# Fitting an antibody Fv to a DUF3303 domain-containing protein

A phenylalanine on a helix marked the site studied here, a patch of a DUF3303 domain-containing protein from the Terrabacteria group. Both chains of the starting antibody Fv met over its ring, with an aspartate and the edge of a strand nearby. Every statement about binding rests on a computed assessment of the interface, and the structures too were predicted rather than measured.

Target sequence: MLFHVTHIHSPETCPAHDPEQARATFGKILGSAEEIGVKLVGAWVDGPAHTAYFVVETDSAEKLFDLFYPALDIASAEISPVEDTLALFKRRFAEQKG

Starting design: VH: QVQLQESGAELVRPGASVKLSCKASGYNDNIRPMNWVKQRPGQGLEWIGNIIFLIGKANYNQKFKDKATLTVDKSSNTAYIQLSSPTSEDSAVYYCTRLHQGVFYWGQGTTLTVSA VL: DIQLTQSPALMSASPGEKVTMTCSASSSVSYMYWYQQKPRSSPKPWIYLTSKLASGVPARFSGSGSGTSYSLTISSMEAEDAATYYCQQDGPYTSTFGGGTKLELK

Residues are numbered sequentially along each chain, without an antibody numbering scheme. Binder residues are labelled heavy-chain or light-chain, and all others belong to the target. Each step was made on the current lead, the best design up to that point, and compared with it.

## 1. Heavy-chain I52L and Q101L

Heavy-chain I52, in CDR-H2, rested against that phenylalanine, F65. Heavy-chain Q101, in CDR-H3, lay against H9 and A75 and hydrogen-bonded to S76 and the backbone of I8. With leucine at both positions, the design scored far below the starting Fv and had no reliable predicted pose. Leucine cannot make an amide's side-chain hydrogen bonds, but the altered branching at heavy-chain position 52 may also have mattered.

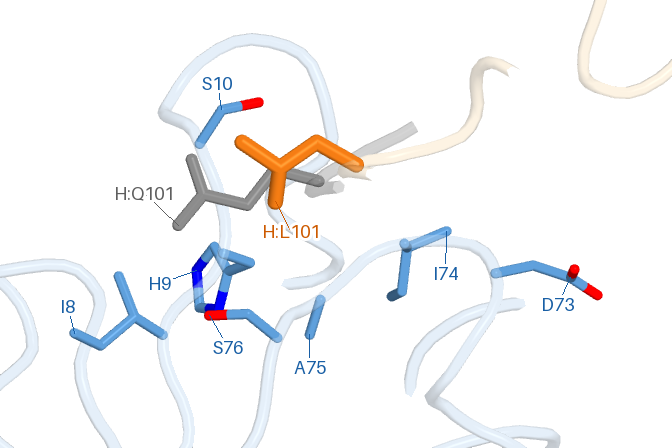
Heavy-chain Q101L near I8, H9, A75 and S76, with the old side chain gray, the new one orange and target residues blue. The close-ups each come from a single predicted structure, whose polar contacts are dashed; some don't hold up in repeat predictions, and the text doesn't count them.

## 2. Heavy-chain I31Y and G102N

Heavy-chain I31, in CDR-H1, sat among F65, L72, A77 and I79, while heavy-chain G102 shared a main-chain hydrogen bond with D73. The calculation strongly disfavored the pair and could not place the Fv with confidence. Both mutations added bulk close to the target, so crowding at either position was a plausible cause.

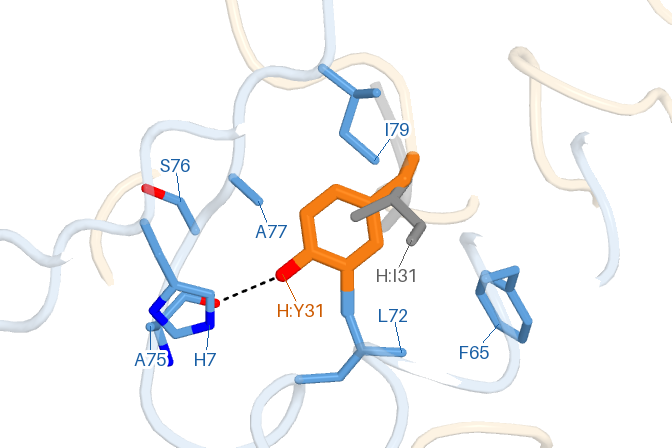
Heavy-chain I31Y with F65, L72, A77 and I79.

## 3. Light-chain D90L

Light-chain D90, in CDR-L3, held a negative charge close to that of D73. Exchanging it for leucine left the score about level, and the mutation was not kept. The leucine only grazed Y69, L72 and D73. Light-chain Y33 gained a hydrogen bond to D73, while light-chain P92 lost contact with F65. Removing the like charge in this way was evidently not enough to help.

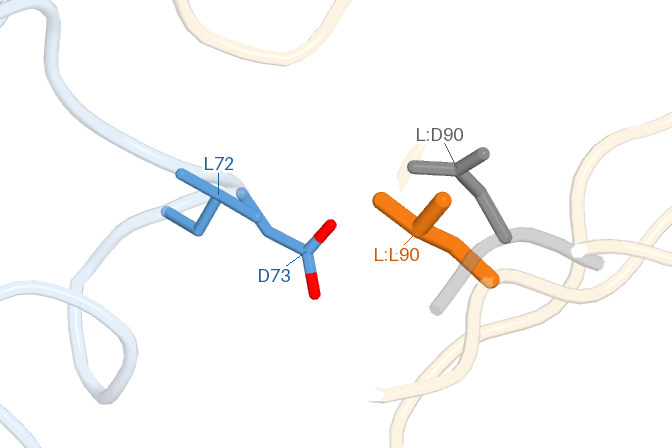
Light-chain D90L beside L72 and D73.

## 4. Heavy-chain L54W

Heavy-chain L54, in CDR-H2, touched the nonpolar side chains of A61, L64 and I79. The tryptophan variant scored below the current lead and yielded no dependable pose. The rigid indole may have been too large for a spot that accommodated leucine.

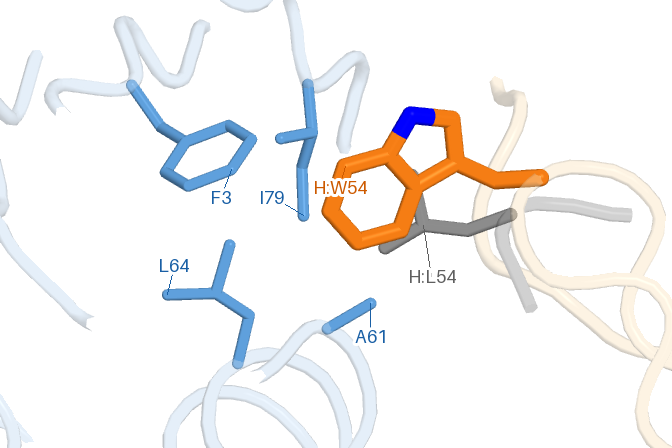
Heavy-chain L54W with A61, L64 and I79.

## 5. Heavy-chain Y27F and light-chain Y93F

Each mutation removed a tyrosine hydroxyl. Heavy-chain Y27 had no consistent contact with the target, and light-chain Y93 leaned on F65. Together the changes were heavily disfavored, and the binding mode became uncertain. The original contacts offered no explanation, since neither hydroxyl had been bonded to the target.

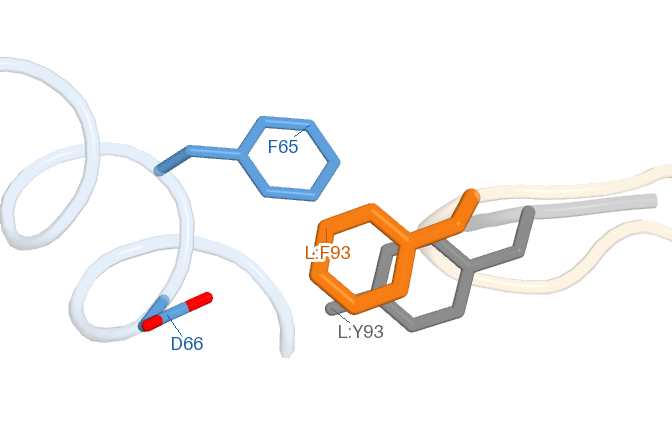
Light-chain Y93F near F65 and D66.

## 6. Light-chain D90N and P92R

Both mutations lay in CDR-L3, where light-chain D90 neighbored D73 and light-chain P92 lay against F65 and Y69. The double mutant scored far above the starting Fv and became the current lead.

Light-chain R92 retained both aromatic contacts, formed a salt bridge with D66 and hydrogen-bonded through its backbone to Y69. Light-chain N90 just brushed L72 and D73. Arginine suits such a surface because its aliphatic stem can lie on rings while its tip reaches a carboxylate. The pair probably improved charge complementarity by removing a repulsion and adding an attraction, although neither mutation was tested alone.

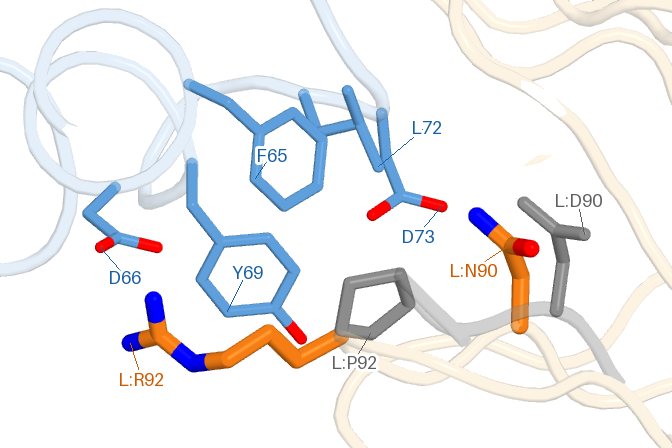
Light-chain P92R and D90N with F65, D66, Y69, L72 and D73.

## 7. Heavy-chain Q101K

In the current lead, heavy-chain Q101 touched I8, H9 and A75 and still hydrogen-bonded to S76 and the I8 backbone. Lysine in its place was disfavored by the calculation. It lay along I8, H9 and S10 but made neither bond. An amide can both donate and accept hydrogen bonds, whereas lysine only donates, which may explain the poorer fit.

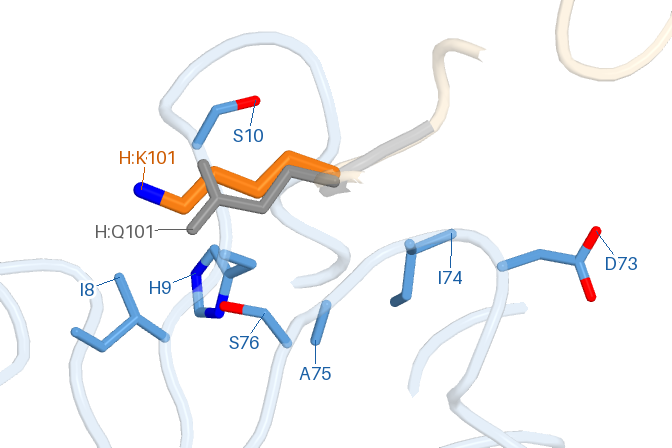
Heavy-chain Q101K with I8, H9, S10 and S76.

## 8. Heavy-chain H100N and Q101K

Here the same lysine substitution was combined with a change at heavy-chain H100, which only skimmed S76. This design also scored below the current lead. Heavy-chain N100 remained marginal, and heavy-chain K101 touched I8, H9 and A75 without hydrogen bonding. Heavy-chain N30 also lost its main-chain bond to A77. The asparagine apparently did not make up for the missing glutamine.

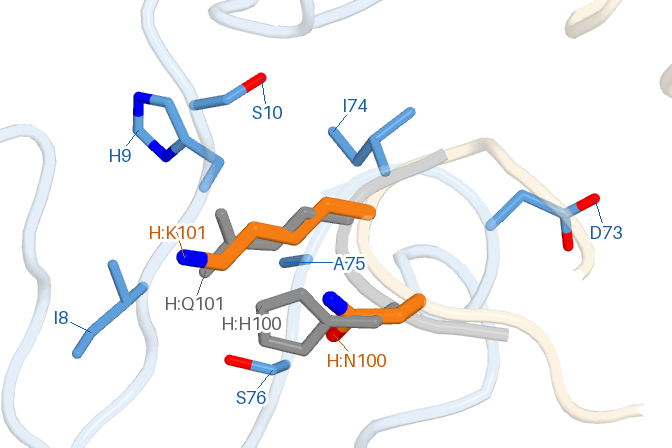
Heavy-chain Q101K and H100N near I8, H9, A75 and S76.

## 9. Heavy-chain D29N and light-chain G91Y

Heavy-chain D29 lay against S76 and A77 and hydrogen-bonded to the A77 backbone. Light-chain G91 had only a glancing contact with Y69. The resulting score fell far below that of the current lead.

Heavy-chain N29 preserved the hydrogen bond, and light-chain Y91 still hardly reached Y69. Light-chain Y93 gained contacts with F65 and D66, but heavy-chain N30 lost its main-chain bond to A77 and its packing against I79. A looser hold on the strand may have contributed, though it could not be assigned to either mutation.

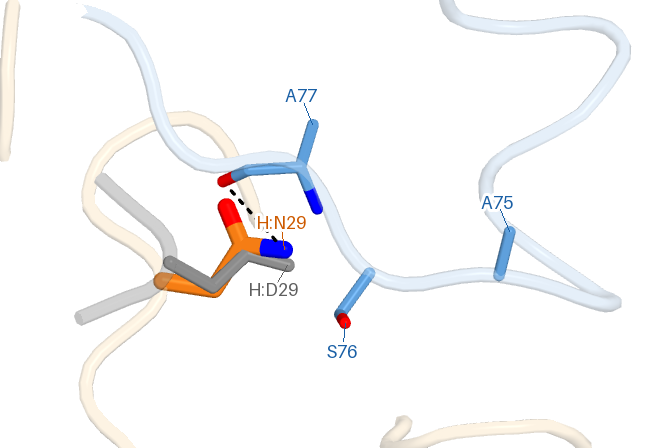
Heavy-chain D29N beside A75, S76 and A77.

## 10. Heavy-chain I31T and L54Y

Heavy-chain I31 now touched F68, A77 and I79, and heavy-chain L54 touched A61 and I79. The calculation disfavored their joint replacement by a wide margin. Heavy-chain T31 no longer reached F68, heavy-chain Y54 kept only A61, and heavy-chain N30 lost its hydrogen bonds to A77 and I79. The two aliphatic side chains had probably helped to seat CDR-H1 against the strand.

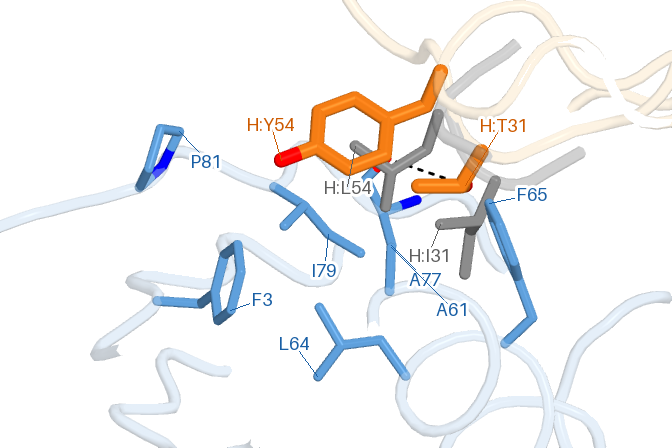
Heavy-chain I31T and L54Y with A61, F65, A77 and I79.

## 11. Heavy-chain L54V and light-chain R92F

These mutations shortened the leucine over A61 and I79 and replaced the arginine that covered F65 and Y69 and paired with D66. The variant scored far below the current lead, and no trustworthy pose emerged. Phenylalanine cannot form a salt bridge and valine has less reach than leucine, so either could have been responsible.

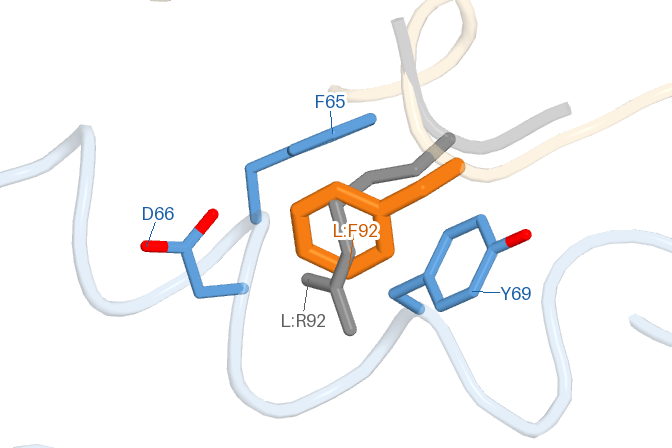
Light-chain R92F with F65, D66 and Y69.

## 12. Heavy-chain R32F and H100Y

Heavy-chain R32, in CDR-H1, rested on L72 and hydrogen-bonded to the backbones of L72 and A75. Heavy-chain H100 was scarcely in contact with S76. The calculation favored this pair, and the design became the current lead.

Heavy-chain F32 gave up the hydrogen bonds but spread across F65, F68, L72, A75 and S76, while heavy-chain Y100 settled against S76. The gain could have come from the added packing or from removing a charge beside a nonpolar patch, and the share of each mutation was unknown.

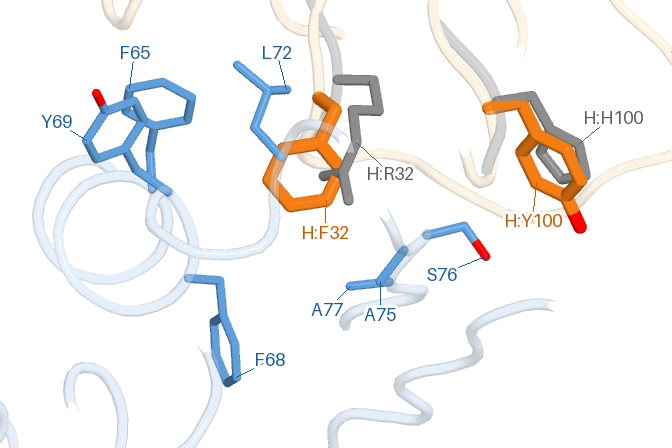
Heavy-chain R32F and H100Y with F65, F68, L72, A75 and S76.

## 13. Heavy-chain F32N

Asparagine next replaced the ring that spanned F65, F68, L72, A75 and S76. This variant scored above the current lead and took its place.

Heavy-chain N32 touched L72 and hydrogen-bonded to the A75 backbone. Heavy-chain N30 regained its packing on I79, and heavy-chain L54 returned to A61. A smaller polar residue may have let its neighbors sit more comfortably, so the ring's broad contact had not been a sign of the best fit.

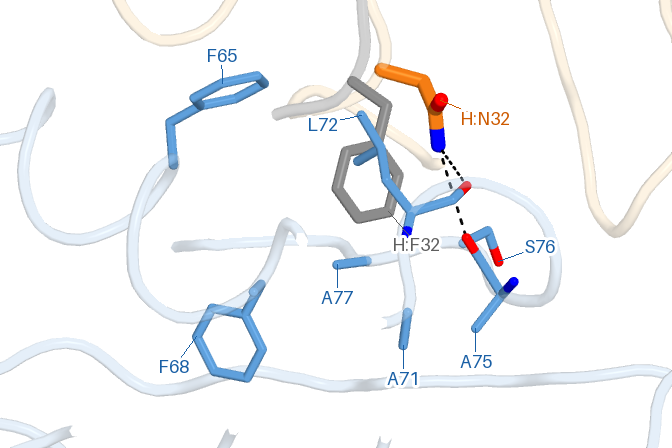
Heavy-chain F32N with F65, F68, L72 and A75.

## 14. Heavy-chain N32V and Q101F

Two amides were replaced by nonpolar groups: heavy-chain N32, bonded to the A75 backbone, and heavy-chain Q101, bonded to S76 and the I8 backbone. The combination was sharply disfavored. Heavy-chain V32 kept L72 and heavy-chain F101 covered I8, H9, S10, A75 and S76, but the hydrogen bonds vanished and heavy-chain Y100 left S76. Polar target groups may have been buried without partners. The loss of glutamine was a likely contributor, given step 7, although valine was not tested separately.

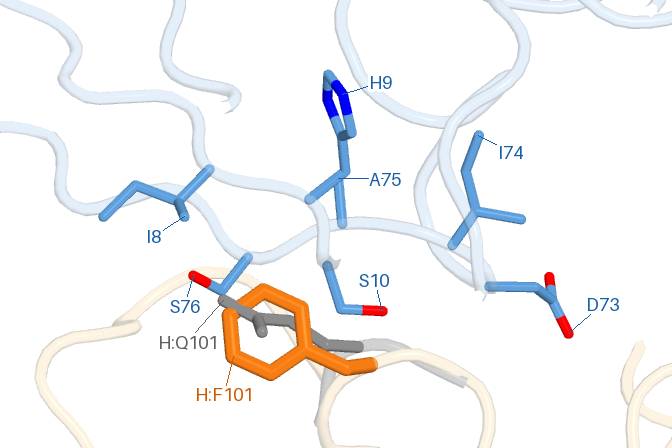
Heavy-chain Q101F with I8, H9, S10, A75 and S76.

## 15. Heavy-chain Y100F

Heavy-chain Y100 lay against S76. Without its hydroxyl, the design scored about the same as the current lead, which was retained. Heavy-chain F100 made the same contact, suggesting that the ring was sufficient.

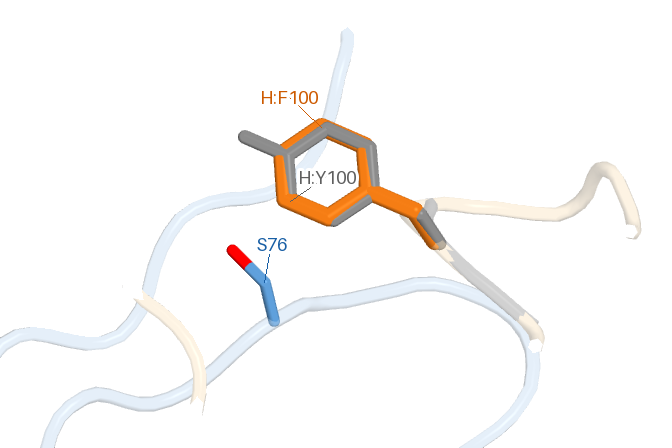
Heavy-chain Y100F beside S76.

## 16. Heavy-chain N32S

Serine replaced the asparagine that touched L72 and bonded to the A75 backbone. The calculation showed no clear preference, and asparagine stayed. Heavy-chain S32 lacked the hydrogen bond and only grazed L72, while heavy-chain I31 picked up F68. The advantage of asparagine over phenylalanine therefore probably owed more to compactness or polarity than to that bond.

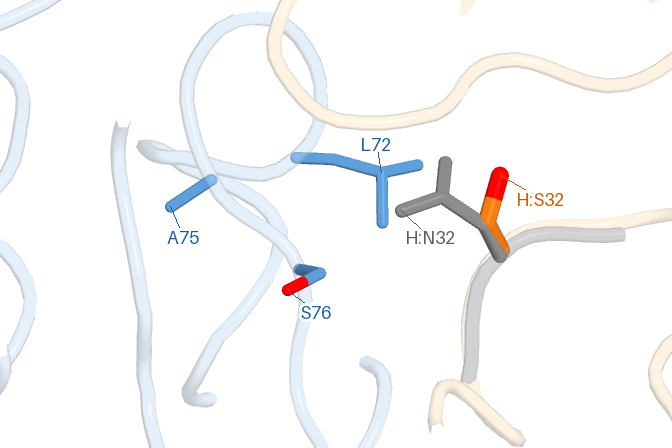
Heavy-chain N32S with L72, A75 and S76.

## The resulting design and what the target favored

The best design came from step 13 and carried heavy-chain R32N and H100Y with light-chain D90N and P92R. It scored far above the starting Fv, and its interface was predicted with confidence.

Final design: VH: QVQLQESGAELVRPGASVKLSCKASGYNDNINPMNWVKQRPGQGLEWIGNIIFLIGKANYNQKFKDKATLTVDKSSNTAYIQLSSPTSEDSAVYYCTRLYQGVFYWGQGTTLTVSA VL: DIQLTQSPALMSASPGEKVTMTCSASSSVSYMYWYQQKPRSSPKPWIYLTSKLASGVPARFSGSGSGTSYSLTISSMEAEDAATYYCQQNGRYTSTFGGGTKLELK

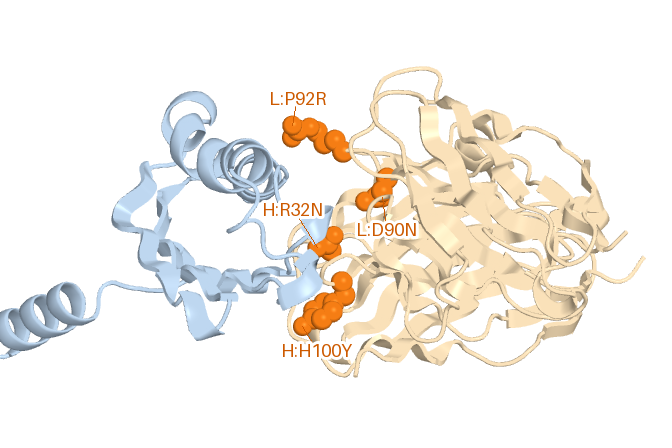
The whole final complex, with the target pale blue, the binder pale orange and the side chains that differ from the start as orange spheres.

Along the target strand, the predictions favored hydrogen-bonding partners. Heavy-chain D29 and N30 engaged the backbone of A77 and I79, and the amide of heavy-chain Q101 linked I8 to S76. Heavy-chain G102 bonded to the D73 main chain. On the nonpolar face formed by A61, F65, L72 and I79, the best designs kept aliphatic residues at heavy-chain positions 31, 52, 54 and 55.

Near D66 and D73, the calculation favored arginine at light-chain position 92 together with a neutral asparagine at 90, while light-chain Y31 and Y33 contacted D73. Heavy-chain position 32 did best with a small polar residue, asparagine or serine, and tyrosine and phenylalanine served about equally at heavy-chain position 100.

The clearest changes to avoid, on these predictions, were lysine at heavy-chain position 101 and tryptophan at heavy-chain position 54, each disfavored alone. Every design that replaced heavy-chain Q101, L54 or I31 scored lower, although the evidence for the isoleucine came only from paired mutations.